Minibinder design against a Serratia ANR family transcriptional regulator

A tryptophan is the most distinctive residue of this site, an aromatic ring on a helical surface that also carries leucines and a run of arginine and lysine side chains. The target is an ANR family transcriptional regulator from Serratia, possibly a single domain of it, and the binder has 93 residues. Every structure and binding outcome here is computed, not measured.

Target sequence: MKNIPYSEATQRAIQHEKAEEFGQAATFWRIAESFAVKPVNQDWAATRAELCEKRHSLTERRALLQESASERAKEAAKTKAKKKMAEALQSHMNKSTSEEA

Starting binder: NPPPPEGPKLTLLKEIRDALKKVKKPDAPIVQEVRRVVNRAIKETDDDAEAVRRPLRKLLPLVEDYIKELEKLGDEDVVMVEEVAEIMKLVIQ

Predicted starting complex, target first:
Amino acid sequence: MKNIPYSEATQRAIQHEKAEEFGQAATFWRIAESFAVKPVNQDWAATRAELCEKRHSLTERRALLQESASERAKEAAKTKAKKKMAEALQSHMNKSTSEEA
Amino acid sequence: NPPPPEGPKLTLLKEIRDALKKVKKPDAPIVQEVRRVVNRAIKETDDDAEAVRRPLRKLLPLVEDYIKELEKLGDEDVVMVEEVAEIMKLVIQ
């Protein structure tokens, strides 16, 4: 009869939380929950597991939002550069015309 | 590791405080109010769990409304505020 001790499972879960590996952290918190003897330890592990599962989902959402924001920023910078170049050219052409006058 | 010596609710409150620090627009009124309520709850030695839960329960719908606003705007704060809301739910239950 071999069980992962509650403290070993929680230590692994915490290590994964610190590394922001929330899916793996949730797994180890669920293991800790299953082996917890005291109800307070069981409730804590369940609470941490649920939070890690949500953080995992939010981490994926954050990555998608950052990728989309990066693409919008690149397009805006490209448009701004084109506009600045067009304005500089127009200003140069206007100045040259004025000087001939 | 065993549960923190200060108790699970206090640890979750401190995690709300830490999540609020990640918000890029901290001046939003709902963000300031959650921070105020959470900071007060952390400072008080609170044997009455309902005294902690009740203010957060009242704020949760407003936080969720703010999340919907952030989603409409595509604001990156939506992720941090959703984390805040999820931790609030764990404190409230």

In the starting model, binder P3, P4, P8 and T11 gather around that tryptophan, target W44, and E15 in helix 1 forms salt bridges with target R48 and R55. Binder helix 4 lies along the target from T47 to R62, offering both aliphatic side chains and glutamates. All changes are made in the binder, and each variant is compared with the parent sequence, meaning the best design so far.

For I87E, the predicted verdict is a loss. In the parent sequence, I87 in helix 4 packs against target L51, whereas the variant has no reliable docked model. A carboxylate is a poor partner for a leucine, and the cost of shielding it from water may be the reason. The change is dropped.

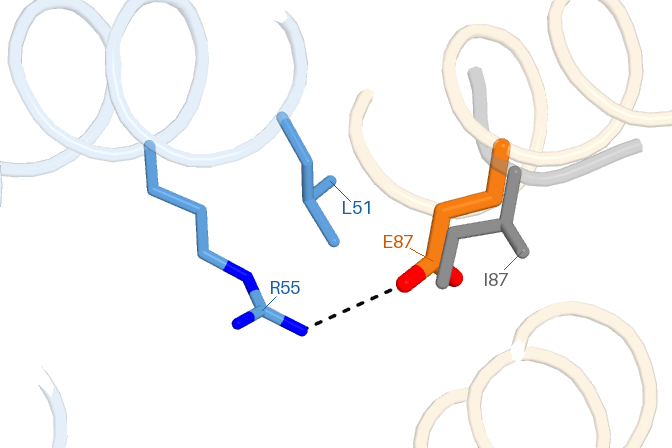
I87E beside target L51 and R55, with the old side chain in gray, the new one in orange and target residues in blue. The close-ups each come from a single predicted structure, whose polar contacts are dashed; only those that persist from model to model count as bonds in the text.

Taken on its own, R57K is predicted to be binding-neutral. Neither side chain at this helix 3 position holds a contact with the target, and the positive charge is preserved. Elsewhere, binder P5 takes over from P3 and P4 against target W44, and N1 loses its backbone hydrogen bond to target T10, which suggests a mobile N-terminal loop. The parent sequence stays.

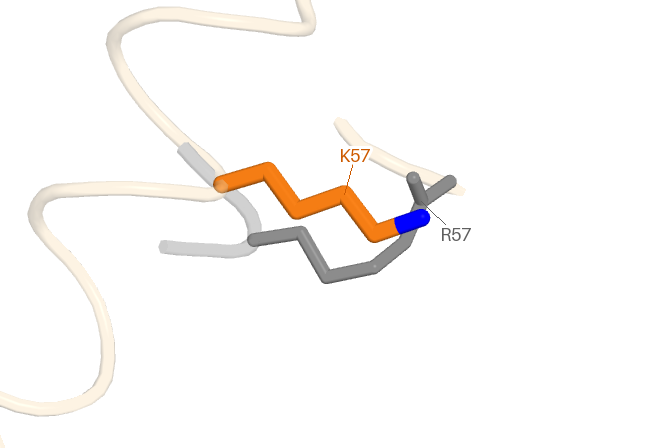
R57K, with no target residue near enough to draw.

With P26S and G74E together, predicted binding improves on the parent sequence. Loop position 26 makes no lasting target contact as proline or serine. G74, also in a loop, makes none either, but E74 forms a salt bridge with target R72. That charge pair is a plausible source of the gain, though neither change is tested alone. Both enter the parent sequence.

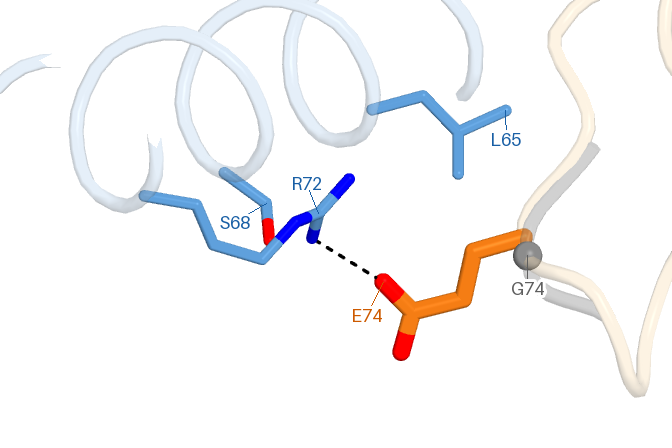
G74E with target L65, S68 and R72.

In a word, the prediction for E83A is worse, and by a wide margin. E83 in helix 4 both rests against target R55 and forms a salt bridge with it. With alanine, the binder cannot be placed on the target with any confidence. Alanine has neither the reach nor the charge to engage the arginine, which probably explains the loss. E83 is retained.

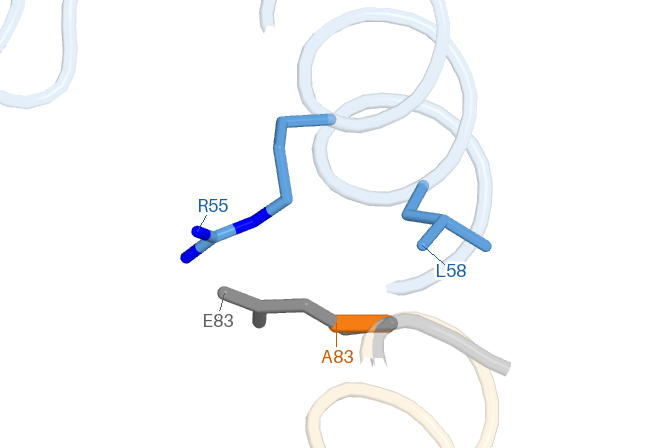
E83A with target R55 and L58.

After A51K, predicted affinity for the target is maintained. Binder position 51 is in helix 3 and has no regular contact with the target before or after, so the added charge seems to have nothing there to act on. The change is not kept.

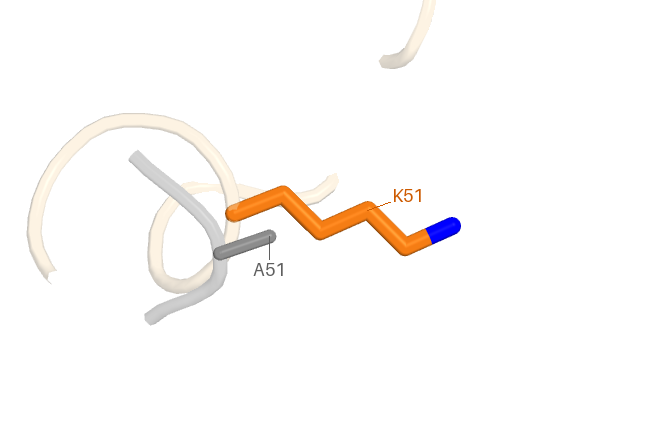
A51K, with no target residue within drawing range.

Under V78W, binding is predicted to be worse. V78 in helix 4 packs against target R61, and the tryptophan reaches both R61 and L65. Binder E76 also gains a hydrogen bond to target Q66, while binder L90, at the far end of the helix, loses its packing on target T47. The bulky ring may shift how the helix sits, so that contact gained at one end is paid for at the other. Valine stays.

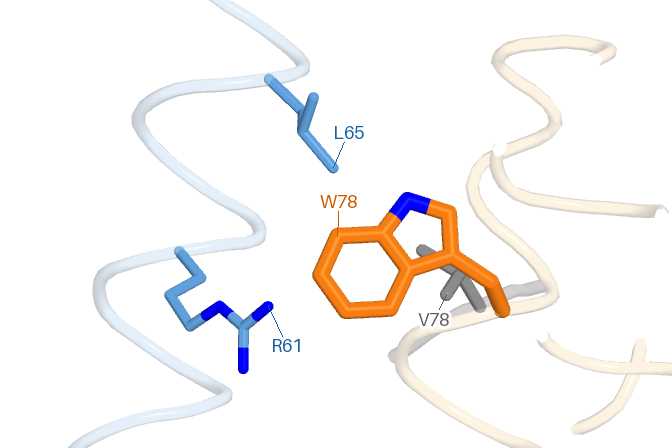
V78W with target R61 and L65.

For I87L, the predicted verdict is a gain. Leucine packs against target L51 just as isoleucine does, and the only new feature is a seemingly unfavorable approach of binder E86 to target E50, so the contacts do not explain the result. Leucine branches farther from the backbone and suits a helix better, which may improve the fit. Together with I87E, this suggests that the position needs a nonpolar side chain and is sensitive to its shape. L87 joins the parent sequence.

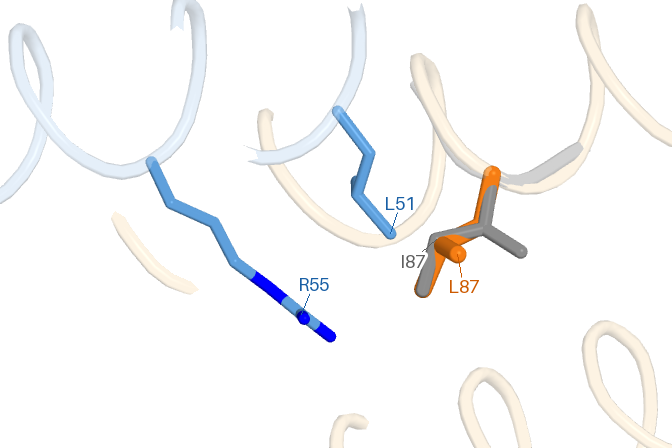
I87L with target L51 and R55.

Taken together, N1D and P2E are predicted to be binding-neutral. In the parent sequence, N1 only grazes target S7, T10 and Q11, and P2 has no stable contact. D1 settles against target N3, Y6, A36, V37, K38 and N41, hydrogen bonding to N41 and to the backbone of V37 and K38. The backbone of E2 also bonds to target N41. These contacts bring no net benefit, perhaps because fixing a flexible end in place and stripping water from its polar groups costs as much as it returns. Neither change is kept.

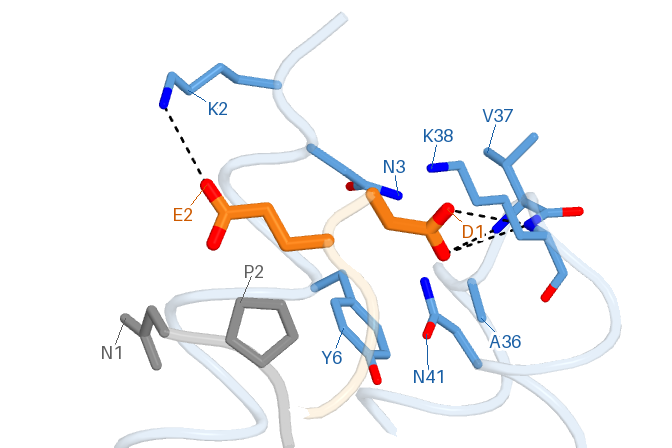
N1D and P2E, with the old binder laid onto the new pose, beside target K2, N3, Y6, A36, V37, K38 and N41.

With E69I and V91F, predicted binding is much weaker than for the parent sequence. Position 69 in helix 3 and position 91 in helix 4 have no consistent target contact in either design. Binder E15 comes close to the like charge of target E17, but the contacts hardly account for so large a loss. The new hydrophobic side chains may disturb the binder's own fold, and their effects cannot be separated. Both are dropped.

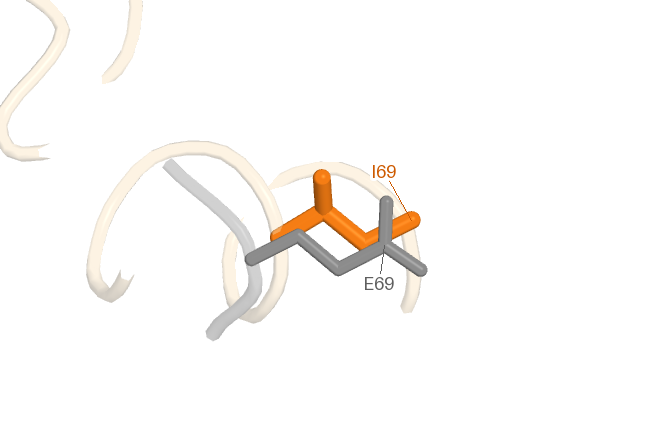
E69I, with no target residue close enough to show.

For P3V with E15R, the one-word prediction is worse, and heavily so. In the parent sequence, loop residue P3 lies against target W44 and E15 bridges target R48 and R55. The variant yields no dependable pose. An arginine facing two arginines would turn attraction into repulsion, making E15R the likelier cause, although loss of the proline ring could contribute. The parent sequence stands.

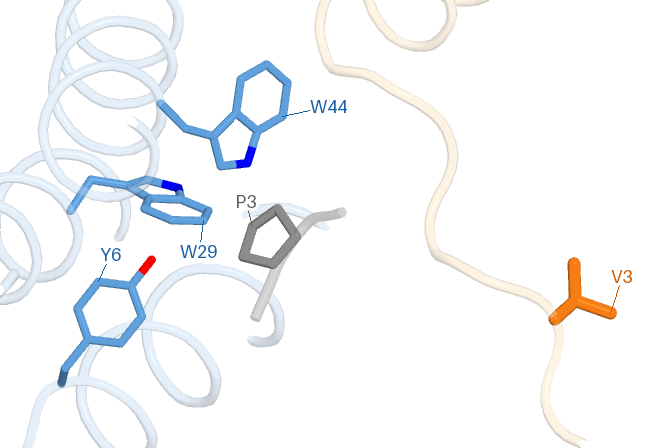
P3V, with the variant laid onto the earlier design's pose, beside target Y6, W29 and W44.

After A28N and L59V, predicted affinity is maintained. Loop position 28 and helix 3 position 59 make no persistent contact with the target in either form, and the binder appears to tolerate the pair. Neither is carried forward.

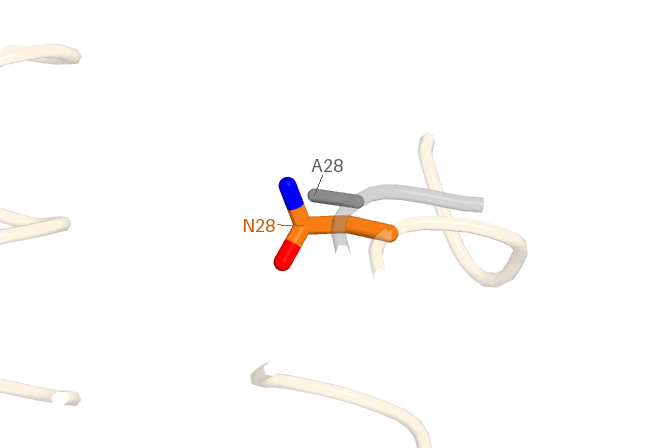
A28N, with no target residue near enough to appear.

Under M80A, binding is predicted to be better. M80 in helix 4 only brushes target R62, and alanine has no lasting contact, so no new interaction explains the gain. Alanine favors helices, and removing a long, flexible side chain that does little at the interface may help this one settle. A80 becomes part of the parent sequence.

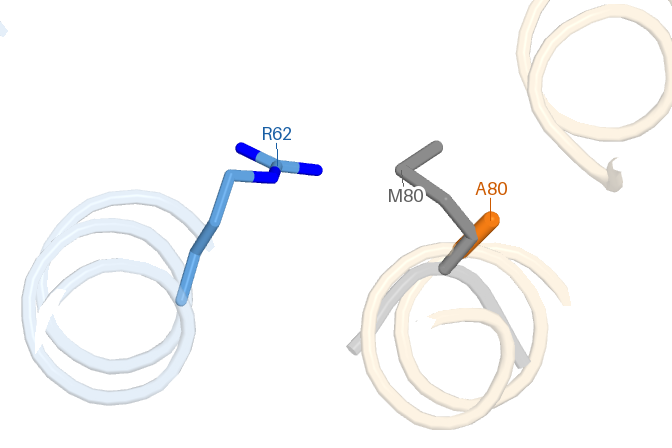
M80A with target R62.

For P61N with V79F, the predicted verdict is neutral. Binder position 61 in helix 3 stays out of regular contact with the target. V79 in helix 4 packs against target L58 and R62, while phenylalanine packs against target R61, R62 and L65, and neighboring binder V78 loses its contact with target R61. The ring seems to redistribute the packing without improving it. Both changes are set aside.

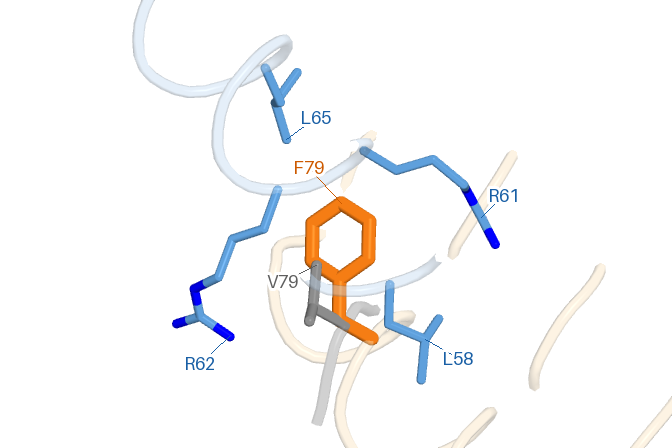
V79F with target L58, R61, R62 and L65.

Taken on its own, P8M appears in the predictions to disfavor binding. P8, early in helix 1, sits against target W44. Methionine keeps that contact and adds target V40, so the loss is not one of missing contacts. Proline's rigid ring pairs well with an indole and suits the start of a helix, and a flexible methionine may do both jobs less well. P8 stays.

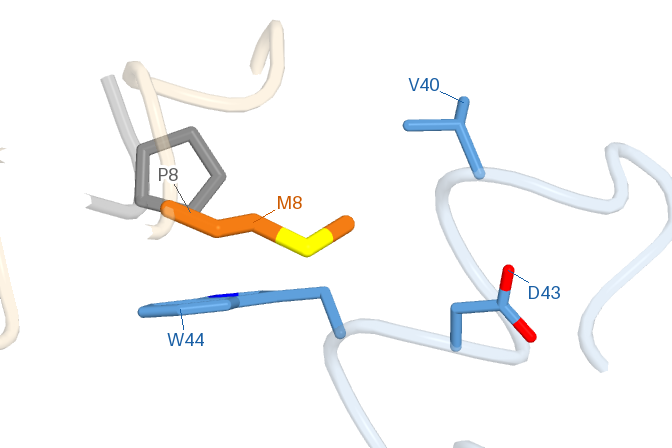
P8M with target V40, D43 and W44.

With E76Y and E86A, both in helix 4, predicted binding is unchanged from the parent sequence. E76 makes only glancing contact with target L65, Q66 and A69, whereas tyrosine packs against L65 and Q66 and hydrogen bonds to the Q66 backbone. A86 keeps the packing that E86 has on target K54 and removes the like charge near target E50. Both changes look helpful, so the contacts leave the flat result unexplained. Neither is adopted.

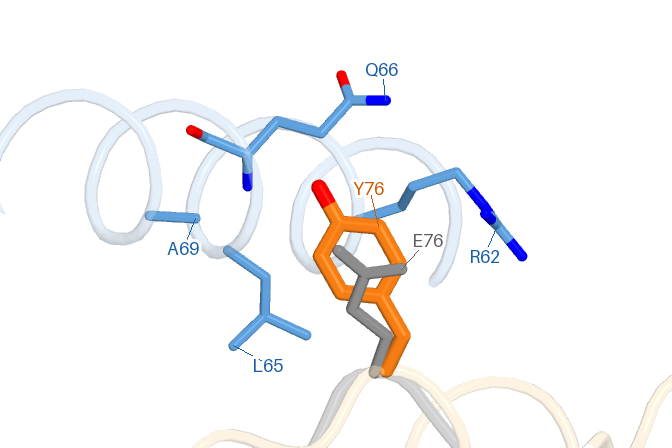
E76Y with target R62, L65, Q66 and A69.

Summed up in a word, the prediction for P2E is neutral. In the current parent sequence, loop residue P2 rests on target T10, and the glutamate holds no contact at all. That packing therefore seems to be worth little, in keeping with the earlier neutral result for N1D with P2E. Proline remains.

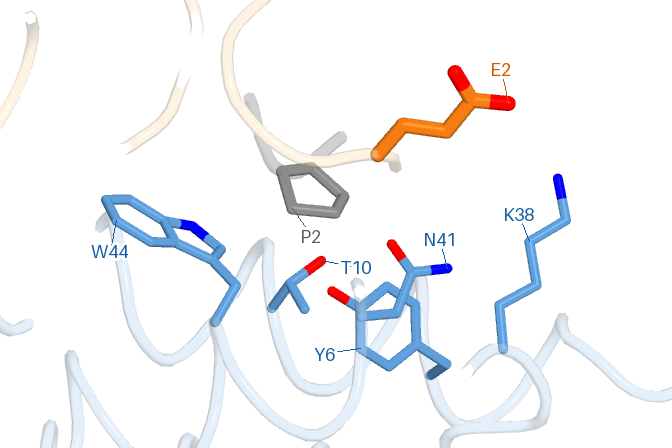
P2E with target Y6, T10, K38, N41 and W44.

After L90S, predicted affinity is sharply worsened. L90, near the end of helix 4, packs against target T47 and L51, which the small, polar serine scarcely reaches. Binder E82 also loses a salt bridge to target K54, and binder E86 is no longer close to target E50. The leucine probably anchors this end of the helix, so removing it loosens contacts farther along. L90 is retained.

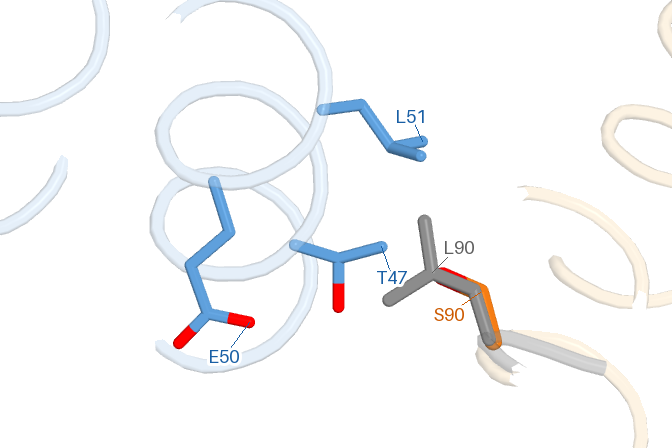
L90S with target T47, E50 and L51.

Under E15P, binding is predicted to be far worse. The parent sequence uses E15 for salt bridges to target R48 and R55, and the variant has no credible bound pose. Proline removes the charge and may also distort helix 1. Both variants that replace E15 fare very badly, which points to the charge pairing as important, though neither tests charge alone. The change is dropped.

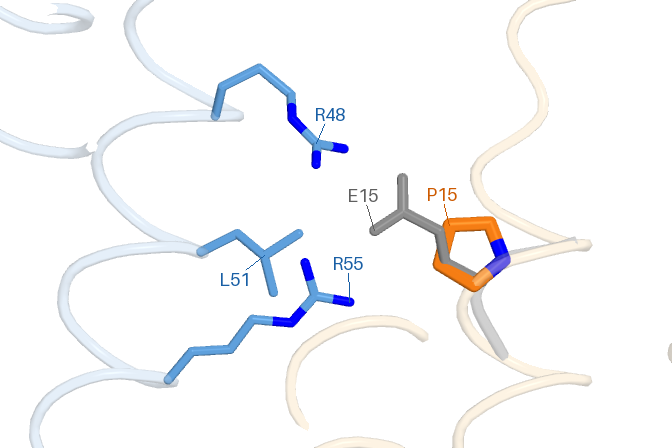
E15P, with the variant laid onto the earlier design's pose, beside target R48, L51 and R55.

The best design overall carries P26S, G74E, M80A and I87L. It is predicted to bind far better than the starting binder, and its interface is modelled with confidence.

Final binder: NPPPPEGPKLTLLKEIRDALKKVKKSDAPIVQEVRRVVNRAIKETDDDAEAVRRPLRKLLPLVEDYIKELEKLEDEDVVAVEEVAELMKLVIQ

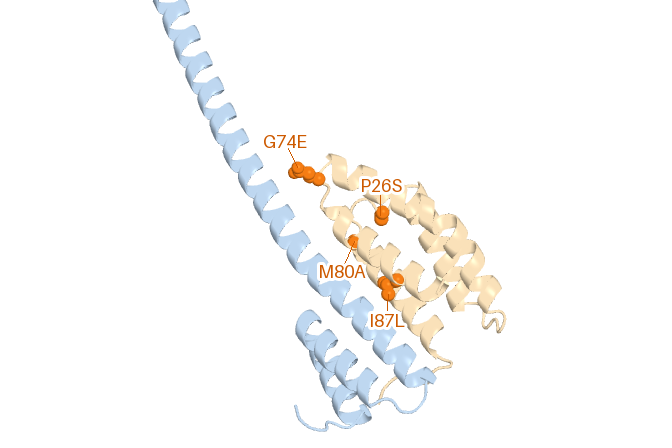
The whole final complex, with the target in pale blue, the binder in pale orange and the side chains that differ from the start as orange spheres.

The predictions favor a binder that meets this target's arginines with acidic side chains. Binder E15 pairs with target R48 and R55, and binder E83 with R55, and every variant that replaces either suffers a large loss. The final model extends the pattern with binder E82 against target K54 and R61, E71 against R61 and E74 against R72, although none of those is tested alone.

The predictions also favor aliphatic packing on target T47 and L51, with leucine at binder position 90 and leucine in preference to isoleucine at 87. Proline is preferred to methionine at binder position 8, against target W44. Near target L58, R61 and R62, valines at binder positions 78 and 79 are enough, and alanine does better than methionine at 80.

The models argue against polar or charged side chains facing target L51, against removing the acids that face target R48 and R55, and against tryptophan at binder position 78. Extra contacts from the N-terminal loop bring no predicted gain, and large hydrophobic substitutions call for care even at positions that do not touch the target.